How does an antibody grip a helical surface where exposed aromatic rings and leucines sit beside acidic side chains? It has to cover the greasy parts without stranding the charges. That was the problem posed by this bacterial DUF4911 domain-containing protein.

The target: MQLFHFIIRVPKEHSSFIYFQMEACEGLGFYSTLEFIPGQSFRDIDIKGPIEFKEETLDLLNGLKKSTKLEFLKDEVIIDS

The starting antibody Fv: VH: QVQLVQSGAEVKKPGSSVKVSCKASGGTVKIRALSWVRQAPGQGLEWMGWILYRSGLANYAQKFQGRVIITADESSNTAYMELNSLKSEDTAVYYCAKIVARIDYSGGPGVYFYLDIWGQGTMVTVSS VL: DIVLTQTPLSLPVSLGDQASISCRSSQSLLHSNGNTYLHWYLQKPGQSPKLLIYKISNRASGVPDRFSGSGSGTDFTLKISRVEAEDLGVYFCSQTNNYSTATFGAGTKLELK

Co-folded model of the target and the binder:
């Protein structure tokens, strides 16, 4: 089974927006918040999911780039056996 | 079909707290997010806040910030709303309602939600 | 917070009448993406609210086509082309233009003359 795997960086004030979208909406990958230093202005978010959810997840994230500073730090495919 | 079943009516004294439960049962649809809405007798609907089941992240209407705590137990499909420091004006029917969240991609991403399945309501009466 | 003002607060009708309910927002609900996230709910006597219309004009499943929604910016309207007995109750507009919050109008009671 193949999983897509993104790590993104966003301003901290926009992170709850990402959490709501990823968790409340169906058909997207799963997120978890990576470790951060208190007071840090950004959040790194780990996003994984089945490869069939990759396209819609990318559409969301690329769309969000238009309204928030969103940076891809990792874009890979993981093999899950 | 998913149903939201709430705990029974409560009579409380001013200054006390109430905790209302909302359990999802039936159907194959997983509840991802839930909202709480109250309605005082003869009055309109007042949004209180929402909870994300998996993360436990909650957001509250400004009016209730500091008095309301919304939580969820994903393993039991149950959400809770606790309202502290009760006053007579908190007398109301309290509803839980399932959030349907949608992403609108036309013209750029927009996220919205509406409430499609509502619990039966829980009457909370605050009297001295 | 965005305030929704409904008019009228009470709308007496005869069965078969056309009905029109107004919802006005304290600020524009035009999202930066060009959409508007305004919804309508109906609460029949003794019942929980039910979704009627979402995103201005989209009827929820099972809602008859005599219900229609319209509007833009700050002004929105729910119309019922021919009122039936099961349509009586309180209608609420609601907005979720900011993804993280919701507000409701005060409600419009549709009742028999």
């Amino acid at each position: 089974m193949q999983l897509f795997h993104f790590i993104i960086r966003v301003p901290k004030e926009h992170s709850s927006f990402i959490y709501f979208q990823m968790e409340a909406c169906e058909g997207l990958g799963f997120y978890s918040t990576l470790e951060f230093i208190p007071g840090q202005s950004f959040r790194d978010i780990d996003i994984k999911g089945p490869i069939e959810f990759k396209e819609e997840t990318l559409d969301l994230l690329n769309g969000l780039k238009k309204s928030t500073k969103l940076e891809f730090l990792k874009d890979e495919v993981i093999i899950d056996s | 079909q998913v149903q939201l079943v709430q705990s029974g009516a409560e009579v409380k004294k001013p200054g006390s707290s109430v905790k209302v439960s909302c359990k999802a049962s039936g159907g194959t649809v997983k509840i991802r997010a839930l909202s709480w809405v109250r309605q005082a007798p003869g009055q309109g609907l007042e949004w209180m806040g929402w909870i994300l089941y998996r993360s436990g992240l909650a957001n509250y209407a400004q009016k209730f910030q500091g008095r309301v705590i919304i939580t969820a137990d994903e393993s039991s499909n149950t959400a809770y709303m606790e309202l502290n420091s009760l006053k007579s004006e908190d007398t109301a029917v309290y509803y839980c309602a399932k959030i349907v969240a949608r992403i609108d991609y036309s013209g750029g991403p927009g996220v919205y939600f509406y409430l499609d399945i509502w619990g039966q309501g829980t009457m909370v009466t605050v009297s001295s | 917070d965005i305030v929704l003002t409904q008019t009228p607060l009470s709308l007496p009708v005869s069965l078969g009448d056309q009905a029109s309910i107004s919802c006005r927002s304290s600020q524009s609900l035009l999202h930066s993406n060009g959409n508007t996230y305004l919804h309508w709910y109906l609460q029949k006597p003794g019942q929980s609210p039910k979704l009627l219309i979402y995103k201005i004009s989209n009827r929820a499943s099972g809602v008859p086509d005599r219900f229609s929604g319209s509007g833009s910016g700050t002004d929105f309207t729910l119309k019922i082309s021919r009122v039936e007995a099961e349509d009586l109750g309180v209608y609420f507009c609601s907005q979720t233009n900011n993804y993280s919050t919701a507000t409701f109008g005060a409600g419009t009671k549709l009742e028999l003359k």

Every structure and outcome here was computed, and none came from an assay. Numbering runs sequentially along each chain. Antibody residues are marked heavy-chain or light-chain, and unmarked residues are the target's. Each variant was compared with the parent sequence, the best design up to that point.

## Variant 1

We began in CDR-H2 with heavy-chain R54K, S55T and L57V. The original arginine and serine hydrogen-bonded to Glu23, the arginine also reached the Tyr31 backbone, and the leucine lay against Tyr19. The trio was likely a setback. No reliable pose emerged, perhaps because these polar contacts needed precise geometry.

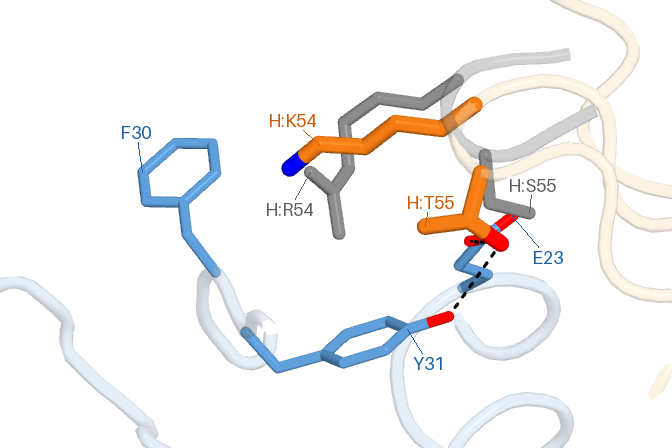
Heavy-chain S55T and R54K near Glu23, Phe30 and Tyr31, with old side chains gray, new ones orange and target residues blue. Only one of the repeated predictions is pictured each time, with dashes for its possible hydrogen bonds; a bond that most other predictions lack is treated as absent in the text.

## Variant 2

Heavy-chain S55D replaced that serine beside Glu23, while P109R replaced a CDR-H3 proline resting on Gly63 and Leu64. Introducing both brought a steep decline in predicted binding. The complex could not be placed with confidence; an aspartate facing Glu23 may have been repelled.

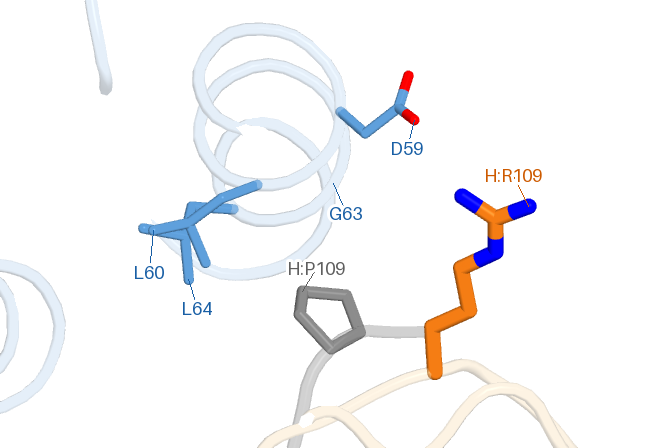
Heavy-chain P109R, laid onto the earlier design's pose, near Asp59, Leu60, Gly63 and Leu64.

## Variant 3

Heavy-chain I103R changed a CDR-H3 isoleucine that touched Cys25 and Leu60. Per the model, binding moved upward, and this became the parent sequence. The arginine lay along Gln21, Cys25 and Leu28, hydrogen-bonding to the Gln21 side chain and the backbones of Gln21 and Glu26. Its long stem apparently preserved packing while its tip added polar contacts.

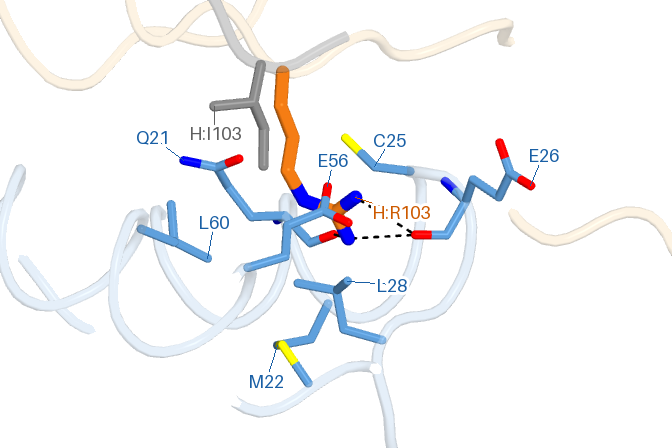
Heavy-chain I103R among Gln21, Cys25, Glu26 and Leu28.

## Variant 4

Heavy-chain V111Y enlarged a valine nestled against Phe17, Phe20 and Gln21. The edit was likely a step backward. The tyrosine kept Gln21 but traded the phenylalanines for Cys25 and Leu60, suggesting that the ring did not fit the valine's niche.

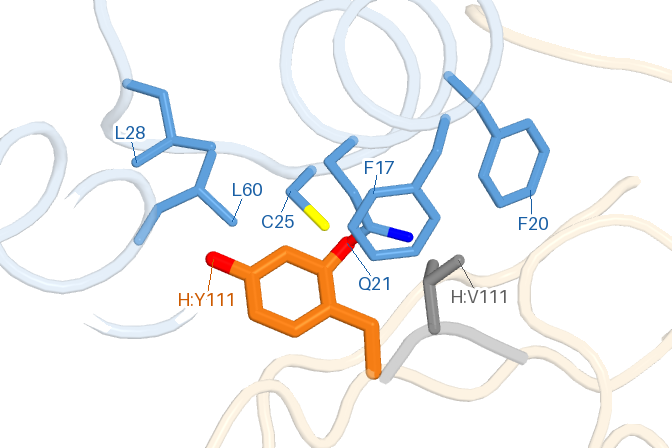
Heavy-chain V111Y with Phe17, Phe20, Gln21, Cys25 and Leu60.

## Variant 5

Heavy-chain Y53M replaced a tyrosine grazing Glu23, and A101L an alanine tucked against Phe20, Ala24 and Cys25. Together they gave a sharp drop in predicted binding. There was no dependable pose. Leucine may have crowded the alanine's space, although neither edit was tested alone.

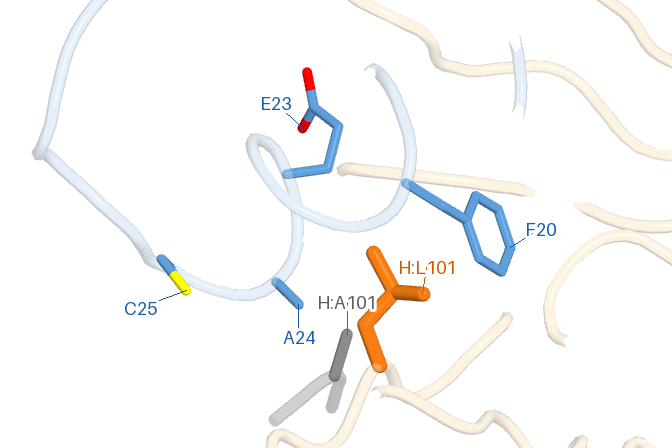
Heavy-chain A101L near Phe20, Ala24 and Cys25.

## Variant 6

Next came heavy-chain R32Y, S55N and G110K. The CDR-H1 arginine touched Glu23 and Ala24 and hydrogen-bonded to the Cys25 backbone; the serine held Glu23, and the glycine skimmed Gln21. Modelled binding fell far below the parent sequence. The pose became uncertain, plausibly because polar contacts around Glu23 were disturbed.

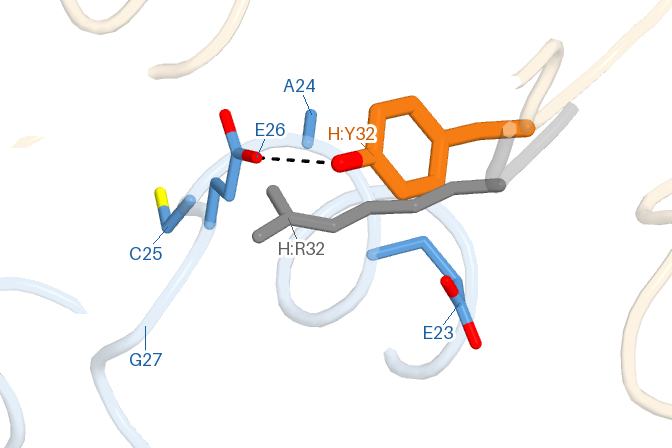
Heavy-chain R32Y beside Glu23, Ala24, Cys25 and Glu26.

## Variant 7

Heavy-chain L57I, R102Y and Y105R changed a leucine on Ser16 and Tyr19, an arginine brushing Cys25, and a tyrosine that hydrogen-bonded to Glu56 and touched Leu60. The combination was likely a wash, so the parent sequence stayed. The isoleucine kept Tyr19, the new tyrosine remained peripheral, and the new arginine formed a salt bridge with Glu56. Heavy-chain Arg103 also paired with Glu56 but let go of Gln21, so gains and losses may have cancelled.

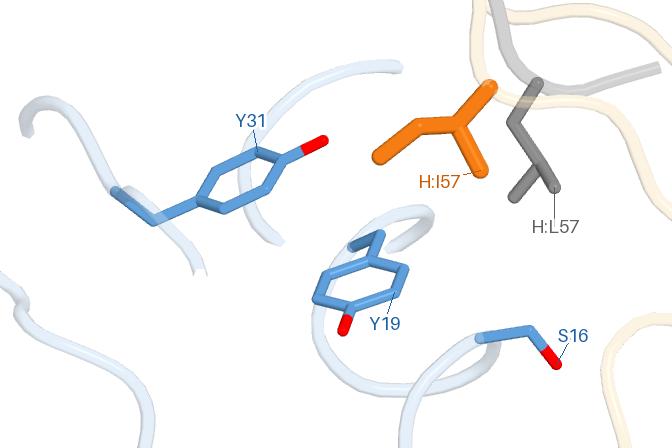
Heavy-chain L57I with Ser16, Tyr19 and Tyr31.

## Variant 8

Heavy-chain S55F replaced the serine bonded to Glu23, and I99L an isoleucine at the edge of Phe20. What followed was a large predicted loss of binding. No convincing pose remained. Phenylalanine, bulky and lacking a hydroxyl, seemed the likelier cause.

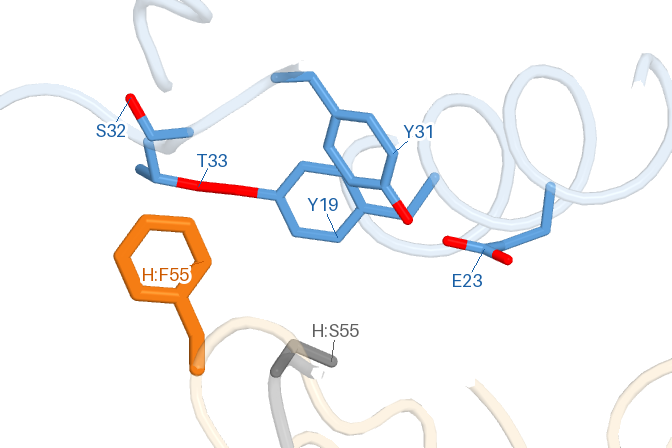
Heavy-chain S55F near Tyr19, Glu23 and Tyr31.

## Variant 9

Heavy-chain R32K and A33K altered the arginine spanning Glu23 to Cys25 and an alanine against Ala24. Light-chain Y99F altered a CDR-L3 tyrosine that touched Ser16, Phe17 and Phe20 and hydrogen-bonded to the Phe17 backbone. Per the model, binding moved sharply downward. The antibody found no clear placement, possibly because lysine overfilled the space beside Ala24.

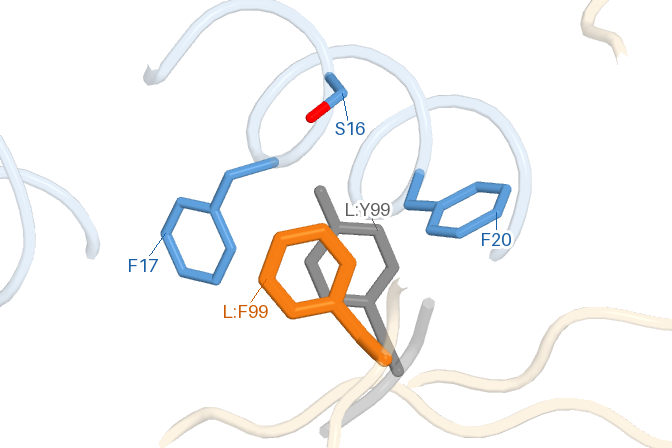
Light-chain Y99F with Ser16, Phe17 and Phe20.

## Variant 10

Heavy-chain Y105L, G110M and V111S changed the tyrosine on Glu56 and Leu60, the glycine near Gln21, and the valine on Phe17, Phe20 and Gln21. This set was likely a setback. The methionine reached Phe20 and Gln21, but the leucine and serine made no lasting contact. The added packing apparently failed to repay those losses.

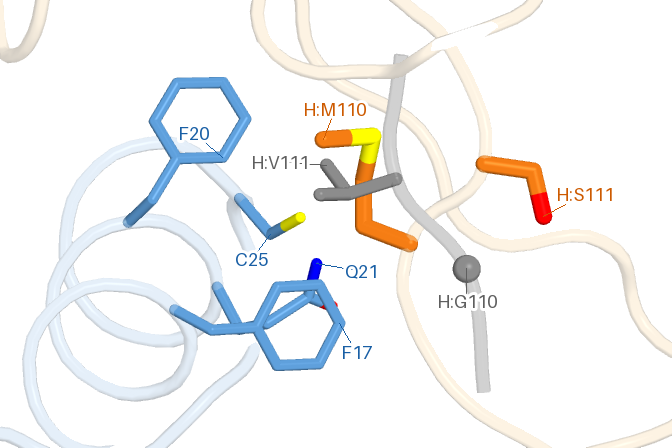
Heavy-chain V111S and G110M near Phe17, Phe20 and Gln21.

## Variant 11

Heavy-chain P109R replaced the proline on Gly63, while light-chain Y99F removed the hydroxyl from the tyrosine on Ser16, Phe17 and Phe20. Introducing them improved predicted binding, and both were carried forward. The arginine formed a salt bridge with Asp59, while the phenylalanine kept only Phe17. Charge pairing may have helped, though the edits were not separated. Both had appeared in poorly ranked variants, so an edit should not be judged by its company.

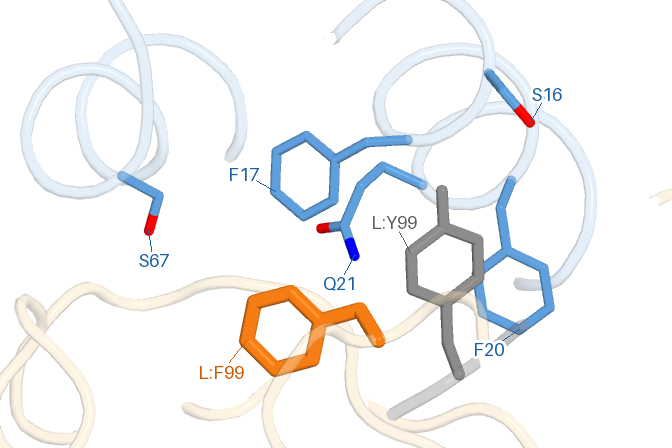
Light-chain Y99F with Ser16, Phe17, Phe20 and Gln21.

## Variant 12

Heavy-chain R32N shortened the arginine lying along Ala24, Cys25 and Glu26, while I99Y and F113V replaced residues touching Phe20. Computed binding dropped steeply. No trustworthy pose was found; reshaping the cover over Phe20 and losing the arginine's reach could each have contributed.

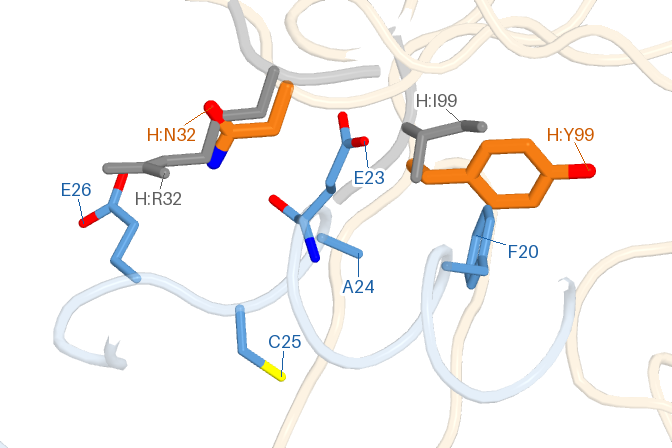
Heavy-chain R32N and I99Y near Phe20, Ala24, Cys25 and Glu26.

## Variant 13

Heavy-chain L57I changed the leucine on Tyr19, and R109P replaced the arginine paired with Asp59. The pair was likely a step backward. The isoleucine still touched Tyr19, and the proline met Asp59 and Gly63 without a salt bridge. Since L57I had featured in a neutral variant, losing the arginine seemed the likelier explanation.

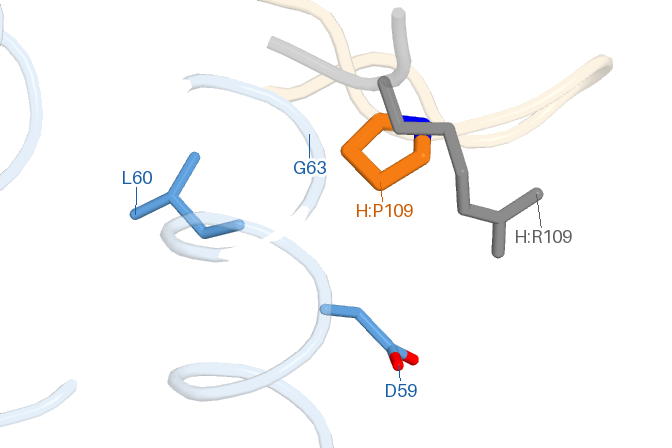
Heavy-chain R109P with Asp59, Leu60 and Gly63.

## Variant 14

Heavy-chain Y53F and F113Y changed rings that grazed Glu23 and touched Phe20, respectively, while light-chain F99D replaced the ring on Phe17. With these came a rise in predicted binding, and all entered the parent sequence. Each new residue kept its predecessor's partner. Elsewhere, heavy-chain Arg32 gained a hydrogen bond to the Glu23 backbone, and heavy-chain Leu57 reached Ser16. These modest changes did not clearly explain the gain.

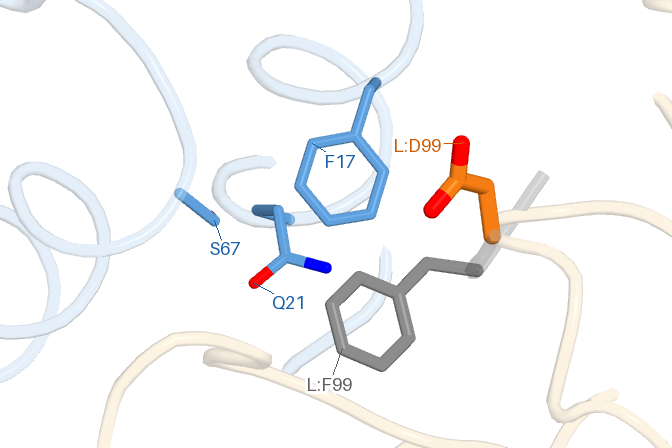
Light-chain F99D near Phe17, Gln21 and Ser67.

## Variant 15

Heavy-chain R103I replaced the arginine, which by now lay on Cys25 and Leu60 and formed salt bridges with Glu56 and Asp59. Per the model, binding moved downward. The isoleucine touched Leu28 and Glu56 but could not pair charges. Arginine's partners had shifted since variant 3, so its advantage probably lay in combining reach with a versatile polar tip.

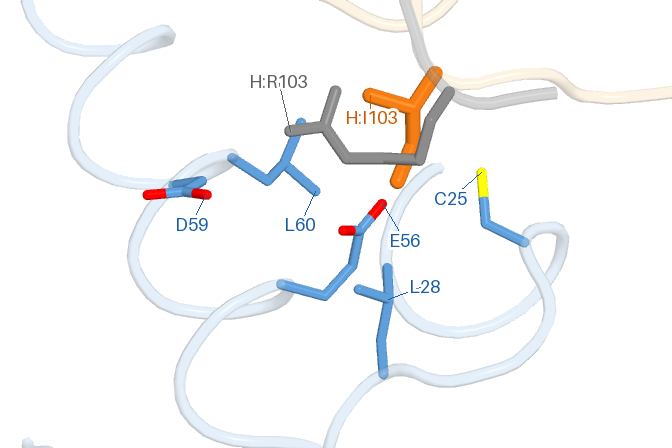
Heavy-chain R103I with Cys25, Leu28, Glu56, Asp59 and Leu60.

## Variant 16

Heavy-chain L52I changed a CDR-H2 leucine seated against Tyr19, Phe20 and Glu23. This edit alone was likely a major setback. The pose was no longer credible. Isoleucine branches closer to the backbone, which suggests that shape mattered here beyond greasiness.

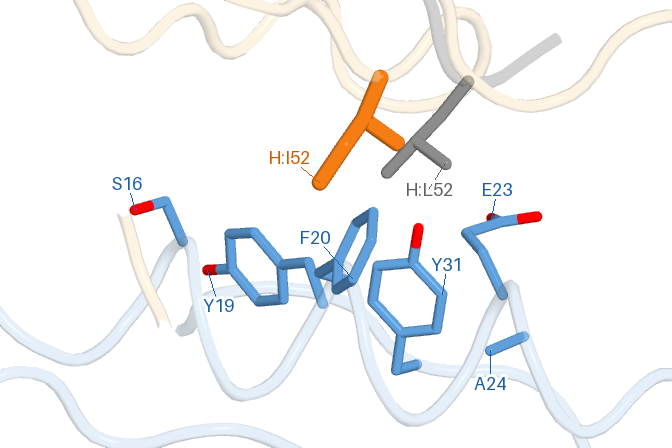
Heavy-chain L52I near Tyr19, Phe20 and Glu23.

## What this target wants

The best design was variant 14, carrying heavy-chain Y53F, I103R, P109R and F113Y and light-chain Y99D. It was predicted to bind far better than the start, with moderate confidence in the interface.

Its sequence: VH: QVQLVQSGAEVKKPGSSVKVSCKASGGTVKIRALSWVRQAPGQGLEWMGWILFRSGLANYAQKFQGRVIITADESSNTAYMELNSLKSEDTAVYYCAKIVARRDYSGGRGVYYYLDIWGQGTMVTVSS VL: DIVLTQTPLSLPVSLGDQASISCRSSQSLLHSNGNTYLHWYLQKPGQSPKLLIYKISNRASGVPDRFSGSGSGTDFTLKISRVEAEDLGVYFCSQTNNDSTATFGAGTKLELK

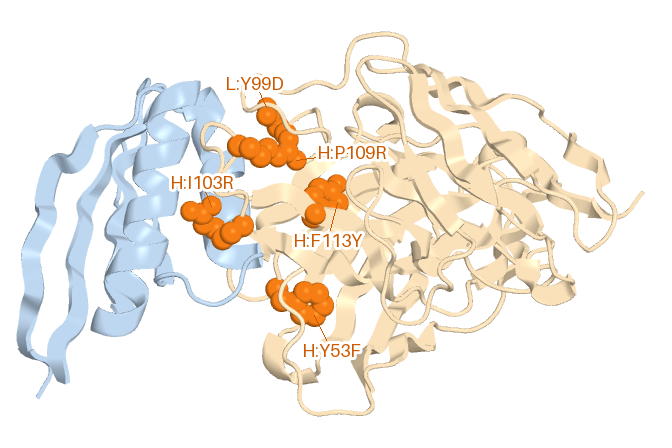
The final complex, target pale blue and antibody pale orange, with side chains that differ from the start as orange spheres.

The predictions favored closely fitted cover over Tyr19 and Phe20, particularly from heavy-chain Leu52, with heavy-chain Trp50, Ile99 and Tyr113 also around Phe20. They favored compact heavy-chain Val111 over tyrosine, and probably heavy-chain Ala101 over leucine. Light-chain position 99 needed no aromatic ring.

Around Glu23, they favored keeping the hydrogen bonds of heavy-chain Arg32, Arg54 and Ser55. Every variant that altered these lost its pose, though always alongside other edits.

Near Glu56 and Asp59, they most clearly favored heavy-chain Arg103. Heavy-chain Arg109 had weaker support, and in the final model it hydrogen-bonded to Gln21 through its backbone instead of pairing with Asp59.

The things to avoid, by these predictions, were early branching at heavy-chain position 52, extra bulk in snug CDR-H3 positions, probably an acid or large ring at heavy-chain position 55, and a purely hydrophobic side chain at heavy-chain position 103.